Designing a nanobody against the C-terminal domain of Uup

The target is an ABC transporter Uup C-terminal domain-containing protein from a Chloroflexota bacterium, and the sequence used may be just one domain of it.

Target sequence: MGEDDGDKLLPGEASSAHSGDADDARRWFETYDELCRLKQQILTDLESQKVRVPPEGDAEVKDDEAMLRDEYERLLERRNFWHAEFESRQGR

Starting nanobody: QVQLQESGGGLVQAGGSLRLSCAVSGITFDKGITYWYRQAPGKQRELVAIIFRRGRTIYADSAKGRFTISRDNTKNTVYLQMDNLKPEDTAVYYCNAFADGDDYWGQGTQVTVSS

Structure prediction before any mutation:
Amino acid sequence: MGEDDGDKLLPGEASSAHSGDADDARRWFETYDELCRLKQQILTDLESQKVRVPPEGDAEVKDDEAMLRDEYERLLERRNFWHAEFESRQGR
Amino acid sequence: QVQLQESGGGLVQAGGSLRLSCAVSGITFDKGITYWYRQAPGKQRELVAIIFRRGRTIYADSAKGRFTISRDNTKNTVYLQMDNLKPEDTAVYYCNAFADGDDYWGQGTQVTVSS
């Protein structure tokens, strides 16, 4: 109960920022936490393979990893935002 | 105004094939990363495949050898060719792109594989 049955990611996020509902904040935190875990697993897998790739031959891999790190950091910022919102909306 | 739209899902018999499409407007796929994820009822969402902006690909173990991610930059579309489908592949499949500093998600397309 309470699950959003529309677009599950991002477009409804702005209205949730103004709702004041702690369950709404929890749902967005959990959504972003799942996305962070998924993207972090990809980075971890690439890092384990990077140990075996000579530095001079891996420019494309480094570019791909930089873009993944940028994505992860932006998702983490959103996760941290909603974690703080959840705590704030509960601490009344 | 970026929109991602998945299509190509449906009902198929085990052993069959489907090709999913993810069409985008407002960004280009050759500037970003595109992912296919799937989520079966009662399970966590899982990675299926990735295509990076220069065309390098990564597949989850469950997809290797059966699924192929590809991109047609002239149509601004990413595909997932799914062959030798199994009932375990039944799920909602989601297209996700990271481009221009933002993530975008489609609404998902249902794939149902009957035995």

The site is mostly helical. Its nonpolar residues include Leu35, Leu38, Ile42, Leu46, Met67 and Leu68, which lie among the acidic Glu60, Asp63, Asp64, Asp70 and Glu71 and the basic Lys39 and Arg74. A loop from Lys8 to Pro11 completes it.

Every structure and effect here is computed, not measured, with effects judged by comparing how predicted interfaces score. Each step makes one or more swaps in the working design, the best nanobody so far. Numbering runs sequentially along each chain rather than by an antibody scheme, and CDR1 to CDR3 are the nanobody's binding loops.

Q: What happens when aspartate 103, in CDR3, is changed to glutamate?

A: The swap is predicted to be beneficial and enters the working design. Asp103 lies against target Glu71 despite their like charges. Glu103 does too, but also reaches target Leu75, so the gain probably comes from its extra length.

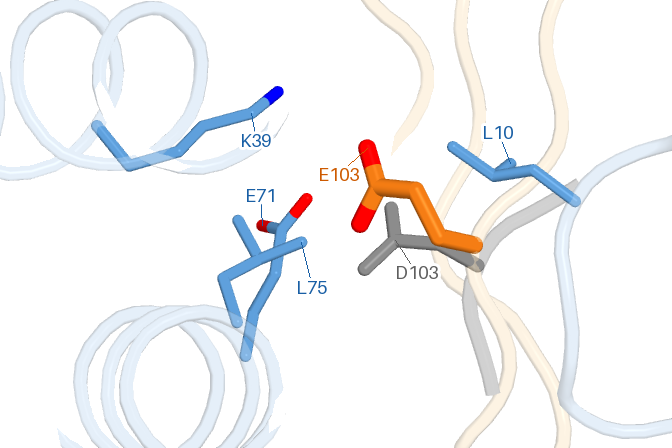
Aspartate 103 to glutamate near target Lys39, Glu71 and Leu75, with the old side chain gray, the new one orange and target residues blue. Each close-up shows one of several predicted models, with close polar atoms joined by dashes; the description keeps to bonds found in a majority of the models.

Q: How do phenylalanine 52 to isoleucine, in CDR2, and phenylalanine 98 to valine, in CDR3, fare together?

A: They come out far behind in the prediction, with no reliable placement of the nanobody. Phe52 had covered target Asp64 and Leu68, and Phe98 target Met67, Asp70, Glu71 and Arg74. Smaller, branched side chains may not replace those broad rings, though either swap could be responsible.

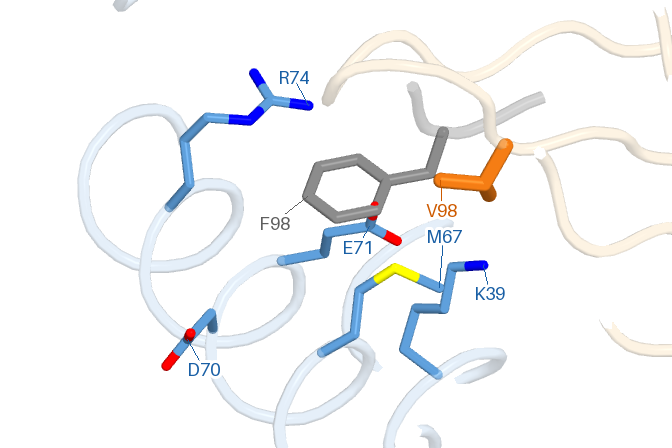
Phenylalanine 98 to valine, with target Met67, Asp70, Glu71 and Arg74.

Q: What about phenylalanine 52 to arginine alone?

A: It is predicted to diminish binding sharply, and again the binding position is uncertain. Arginine could in principle pair with target Asp64, but the spot also borders target Leu68 and seems to prefer a nonpolar ring.

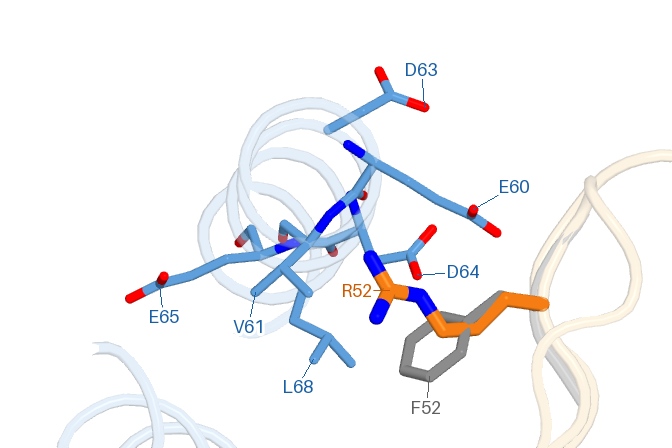
Phenylalanine 52 to arginine, overlaid on the earlier design's pose, near target Asp64 and Leu68.

Q: What follows from tyrosine 35 to phenylalanine in CDR1, phenylalanine 52 to tyrosine, and glycine 101 to isoleucine in CDR3?

A: The modelled interface deteriorates severely, leaving no dependable structure. Previously Tyr35 hydrogen-bonded to target Glu71, Phe52 touched target Leu68, and the Gly101 backbone bonded to target Arg74. The swaps remove one hydroxyl, add another and put bulk in a flexible spot, and this step cannot separate their effects.

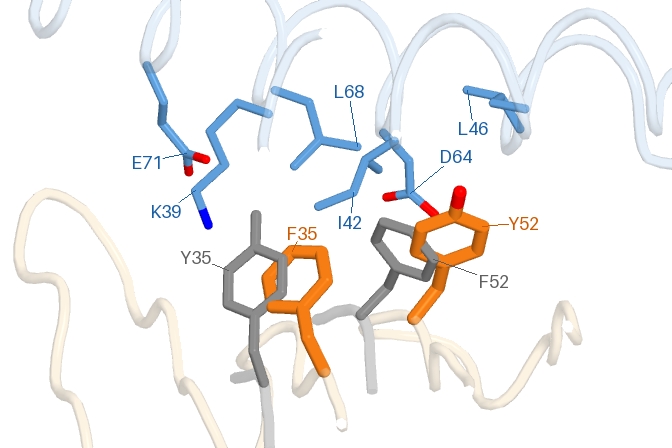
Tyrosine 35 to phenylalanine and phenylalanine 52 to tyrosine, with target Ile42, Asp64, Leu68 and Glu71.

Q: How does the design respond to arginine 53 to lysine, in CDR2, with phenylalanine 98 to tyrosine?

A: It comes out ahead in the prediction, and both swaps are kept. Lys53 preserves arginine's salt bridge to target Asp63 and its contact with target Met67. Tyr98 keeps the ring's contacts and adds hydrogen bonds to target Asp70 and Arg74. Those bonds might help, but the gain belongs to the pair.

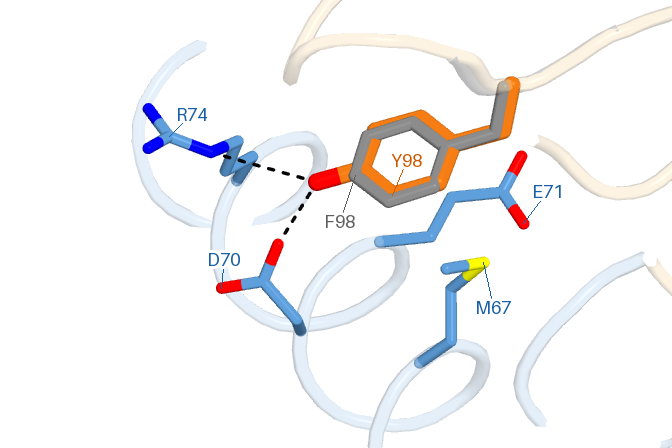
Phenylalanine 98 to tyrosine, with target Met67, Asp70, Glu71 and Arg74.

Q: What is the effect of isoleucine 50 to tryptophan and lysine 53 to histidine, both in CDR2?

A: The variant is far inferior by the score. Trp50 still meets target Ile42, but His53 offers target Asp63 a hydrogen bond in place of a salt bridge, and the nanobody's Arg56 leaves target Val61. The larger ring, the lost charge or both may be the cause.

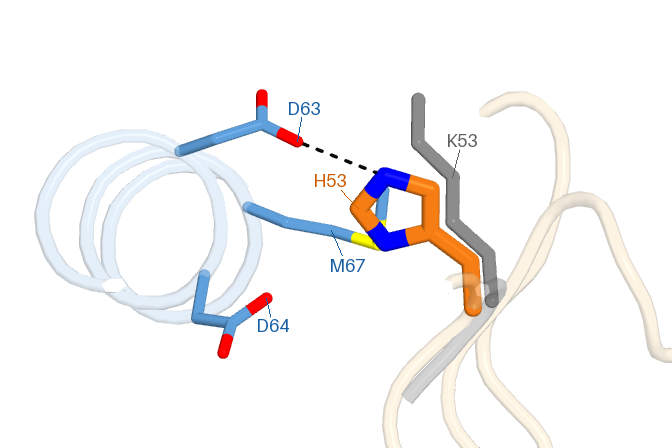
Lysine 53 to histidine, with target Asp63, Asp64 and Met67.

Q: What does phenylalanine 52 to tyrosine do by itself?

A: It is predicted to be deleterious. The ring stays against target Asp64 but loses target Leu68, and a salt bridge gained between the nanobody's Arg45 and target Glu34 does not compensate. Even an added hydroxyl seems to disturb the fit here.

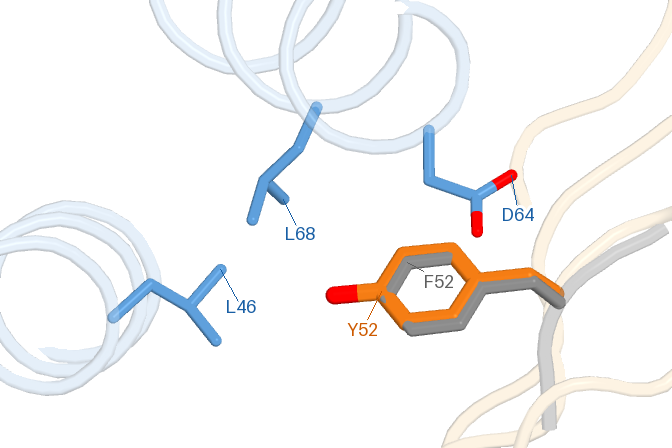
Phenylalanine 52 to tyrosine, with target Leu46, Asp64 and Leu68.

Q: Suppose phenylalanine 52 goes to histidine, tyrosine 98 to glutamate, and aspartate 102, in CDR3, to tyrosine. What then?

A: The design falls far behind in the prediction and has no trustworthy docked arrangement. Asp102 had touched target Lys8. More plausibly damaging are a polar ring where Phe52 met target Leu68 and an acid where Tyr98 met target Asp70 and Glu71, but no swap is isolated.

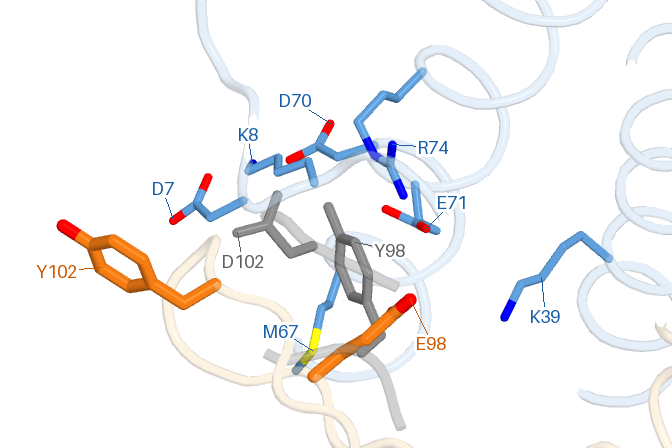
Tyrosine 98 to glutamate and aspartate 102 to tyrosine, with target Lys8, Asp70, Glu71 and Arg74.

Q: How do phenylalanine 52 to methionine and tyrosine 98 to phenylalanine compare with the working design?

A: Together they are inferior by the score. Met52 still reaches target Asp64 and Leu68, though a flexible chain may fit less snugly than a ring. Phe98 keeps its neighbours but gives up the hydrogen bonds to target Asp70 and Arg74. Either change could contribute.

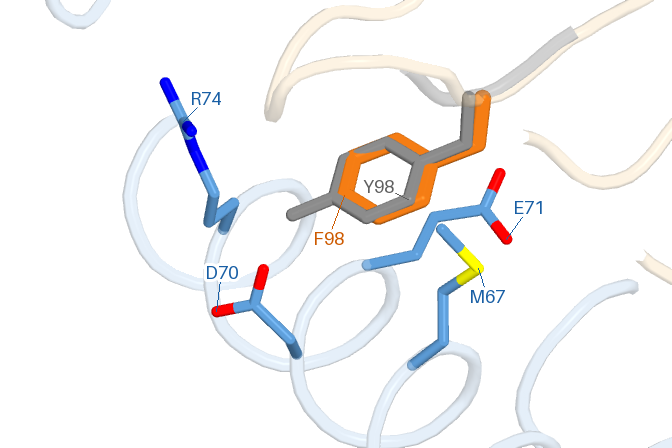
Tyrosine 98 to phenylalanine, with target Met67, Asp70, Glu71 and Arg74.

Q: What comes of lysine 53 to glutamate with asparagine 96 to aspartate, in CDR3?

A: The pair is predicted to diminish binding. Glu53 loses the salt bridge to target Asp63, and Phe52 slips off target Leu68. Asp96 turns a hydrogen bond with target Lys39 into a salt bridge, which the nanobody's Glu103 also forms, but Asp96 sits close to target Glu71. On this acidic surface, repulsion may outweigh the new pairings.

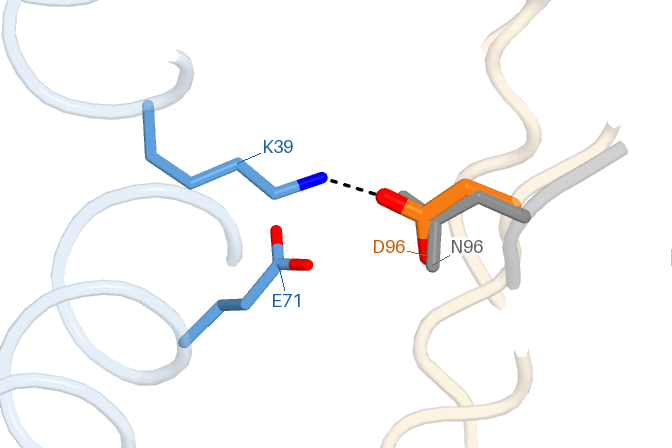
Asparagine 96 to aspartate, with target Lys39 and Glu71.

Q: What about aspartate 30 to serine in CDR1, with alanine 99 to valine and aspartate 102 to glycine in CDR3?

A: The modelled interface improves, and all three join the working design. Positions 30 and 99 make no lasting target contact before or after, and Gly102 only grazes target Lys8, which Asp102 had rested against. Glu103 gains a salt bridge to target Lys39, but it did so in the previous step too. Less negative charge or a changed loop shape may help; the contacts do not settle it.

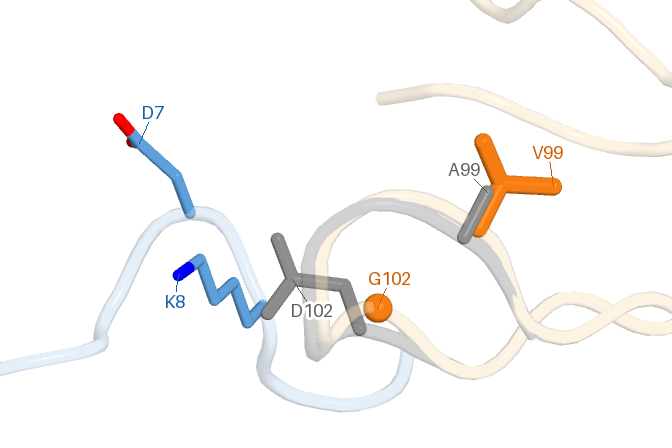
Aspartate 102 to glycine and alanine 99 to valine, with target Asp7 and Lys8.

Q: What happens when tyrosine 35 and tyrosine 98 both go to phenylalanine?

A: The change is predicted to be neutral and is not adopted. Hydrogen bonds to target Glu71 and Asp70 vanish, as do the Gly101 bond to target Arg74 and the Glu103 bridge to target Lys39. Yet Phe35 still lies against target Ile42, Leu68 and Glu71, and Phe98 against target Met67, Asp70 and Glu71. The rings appear to matter more than their hydroxyls.

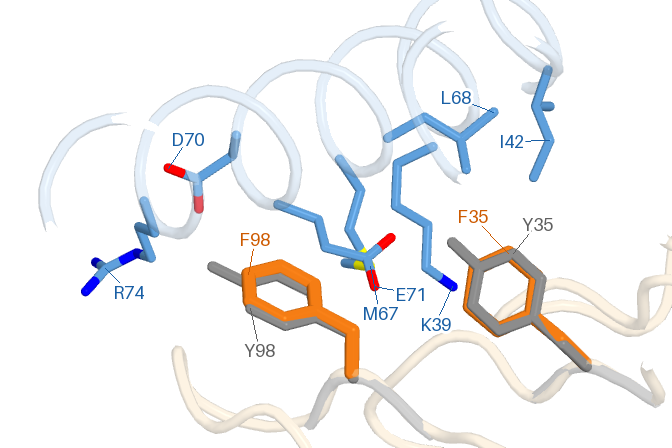
Tyrosines 35 and 98 to phenylalanine, with target Ile42, Met67, Leu68, Asp70 and Glu71.

Q: How does arginine 54 to glycine, in CDR2, turn out?

A: It comes out level in the prediction, so arginine stays. Arg54 rests against target Glu60, which glycine scarcely reaches. That contact seems to contribute little.

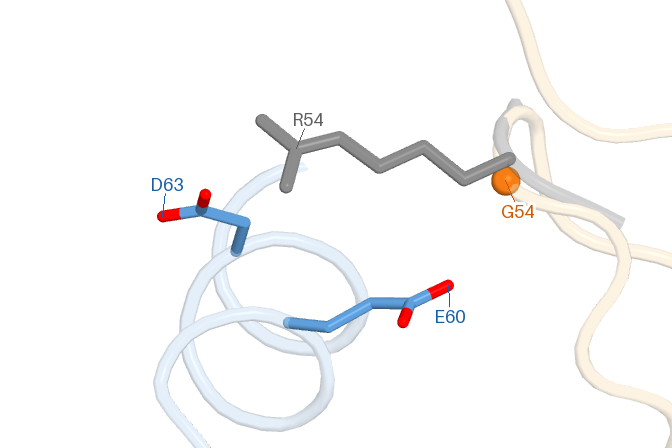
Arginine 54 to glycine, with target Glu60 and Asp63.

Q: And tyrosine 98 to phenylalanine alone?

A: The score is essentially unchanged, and Tyr98 remains. The ring keeps target Met67, Asp70 and Glu71 while losing the hydrogen bond to Asp70, so the hydroxyl looks optional. This points toward Met52 as the problem in the earlier methionine pairing, although the working design has changed since.

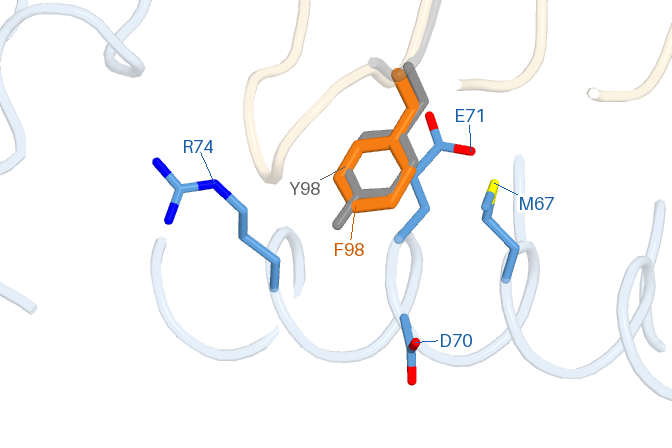
Tyrosine 98 to phenylalanine, with target Met67, Asp70, Glu71 and Arg74.

Q: What does tyrosine 35 to phenylalanine do on its own?

A: This swap is predicted to be neutral and is not carried forward. Phe35 retains target Lys39, Ile42, Leu68 and Glu71. The hydrogen bond to Glu71 goes, along with the Glu103 bridge to target Lys39, suggesting that neither is essential.

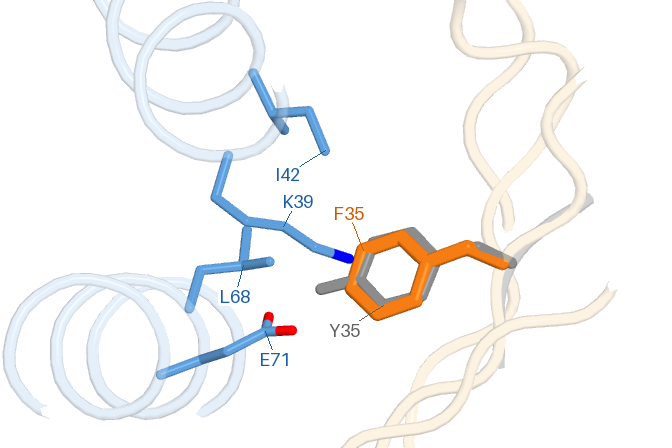
Tyrosine 35 to phenylalanine, with target Lys39, Ile42, Leu68 and Glu71.

Q: What is the result of isoleucine 33 to valine, in CDR1?

A: The modelled interface holds steady, and Ile33 stays. Valine is a carbon smaller but still touches target Met67 and Leu68, which apparently suffices on this nonpolar patch.

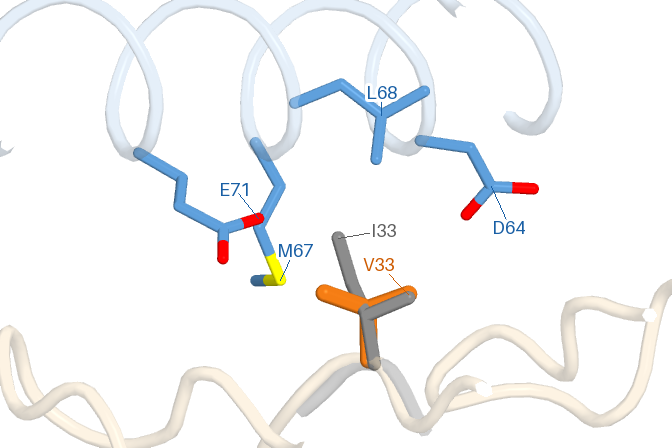
Isoleucine 33 to valine, with target Met67 and Leu68.

Q: What about phenylalanine 29 to valine, also in CDR1?

A: Predicted binding is about the same, so Phe29 is retained. Neither side chain makes a persistent contact with the target, which probably explains the indifference.

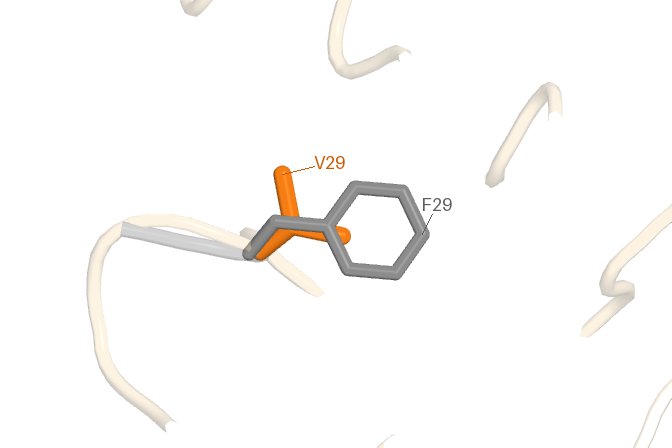
Phenylalanine 29 to valine, with no target residue near enough to draw.

Q: How do isoleucine 33 to leucine and tyrosine 35 to glutamate fare?

A: They come out behind in the prediction. Leu33 keeps target Met67 and Leu68. Glu35 forms a salt bridge with target Lys39, but abandons the ring's contacts with target Ile42 and Leu68 and brings like charge near target Glu71. Glu103 also loses its bridge to Lys39. The glutamate swap is the likelier cause, though it is not tested alone.

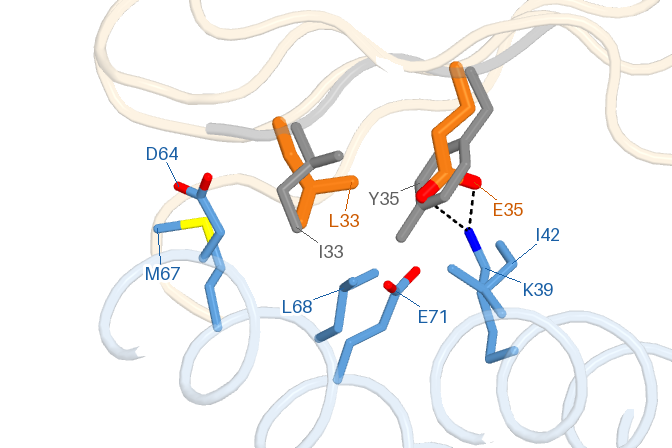
Tyrosine 35 to glutamate and isoleucine 33 to leucine, with target Lys39, Ile42, Leu68 and Glu71.

Q: What follows from arginine 56 to leucine in CDR2, tyrosine 98 to asparagine and glycine 101 to tyrosine?

A: The combination is predicted to be strongly deleterious. Leu56 forfeits the salt bridge to target Asp64 and only brushes target Leu46. Asn98 bonds to target Lys39 but leaves target Met67 and Asp70, while Tyr101 loses the backbone bond to target Arg74. Tyr35 also parts from target Leu68 and Glu71. The damage is widespread and cannot be pinned on one swap.

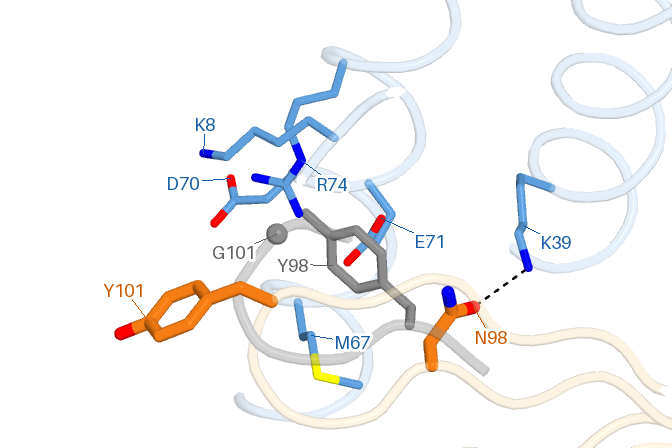
Tyrosine 98 to asparagine and glycine 101 to tyrosine, with target Lys39, Met67, Asp70, Glu71 and Arg74.

The best design overall carries aspartate 30 to serine, arginine 53 to lysine, phenylalanine 98 to tyrosine, alanine 99 to valine, aspartate 102 to glycine and aspartate 103 to glutamate. It is far superior to the start by the score, and its interface is predicted with confidence.

Final nanobody: QVQLQESGGGLVQAGGSLRLSCAVSGITFSKGITYWYRQAPGKQRELVAIIFKRGRTIYADSAKGRFTISRDNTKNTVYLQMDNLKPEDTAVYYCNAYVDGGEYWGQGTQVTVSS

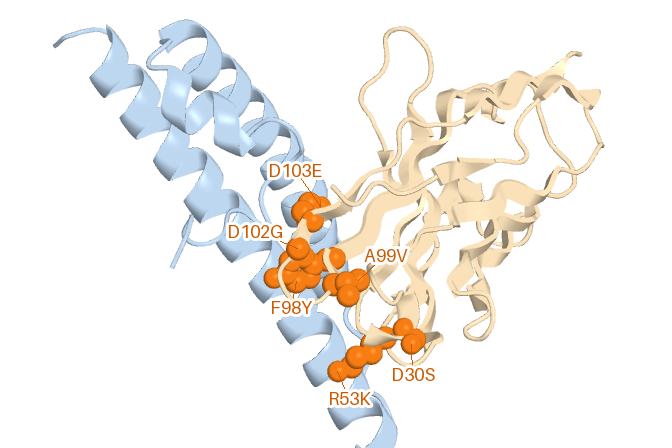
The whole final complex, with the target pale blue, the nanobody pale orange and side chains that differ from the start as orange spheres.

The predictions favor aromatic rings at nanobody positions 35, 52 and 98. Position 52, against target Asp64 and Leu68, looks strictest, since every variant lacking phenylalanine there falls behind. Tyrosine or phenylalanine serves at 35, over target Ile42 and Leu68, and at 98, over target Met67, Asp70 and Glu71. Isoleucine or valine suits position 33, and glutamate is preferred to aspartate at 103, where it reaches target Leu75. Framework residues Tyr37, Leu47 and Trp105, never varied here, cover target Leu35, Leu38 and Ile42.

With less certainty, because the evidence comes from combined swaps, the predictions favor positive residues at 53 and 56 near target Asp63 and Asp64, isoleucine at 50, neutral asparagine at 96 and glycine at 101. Positions 29 and 54 tolerate the smaller residues tried. The things to avoid are giving up any of the three rings and placing new acids at 35, 53, 96 or 98, near the target's own acidic residues, even where a salt bridge to target Lys39 is on offer.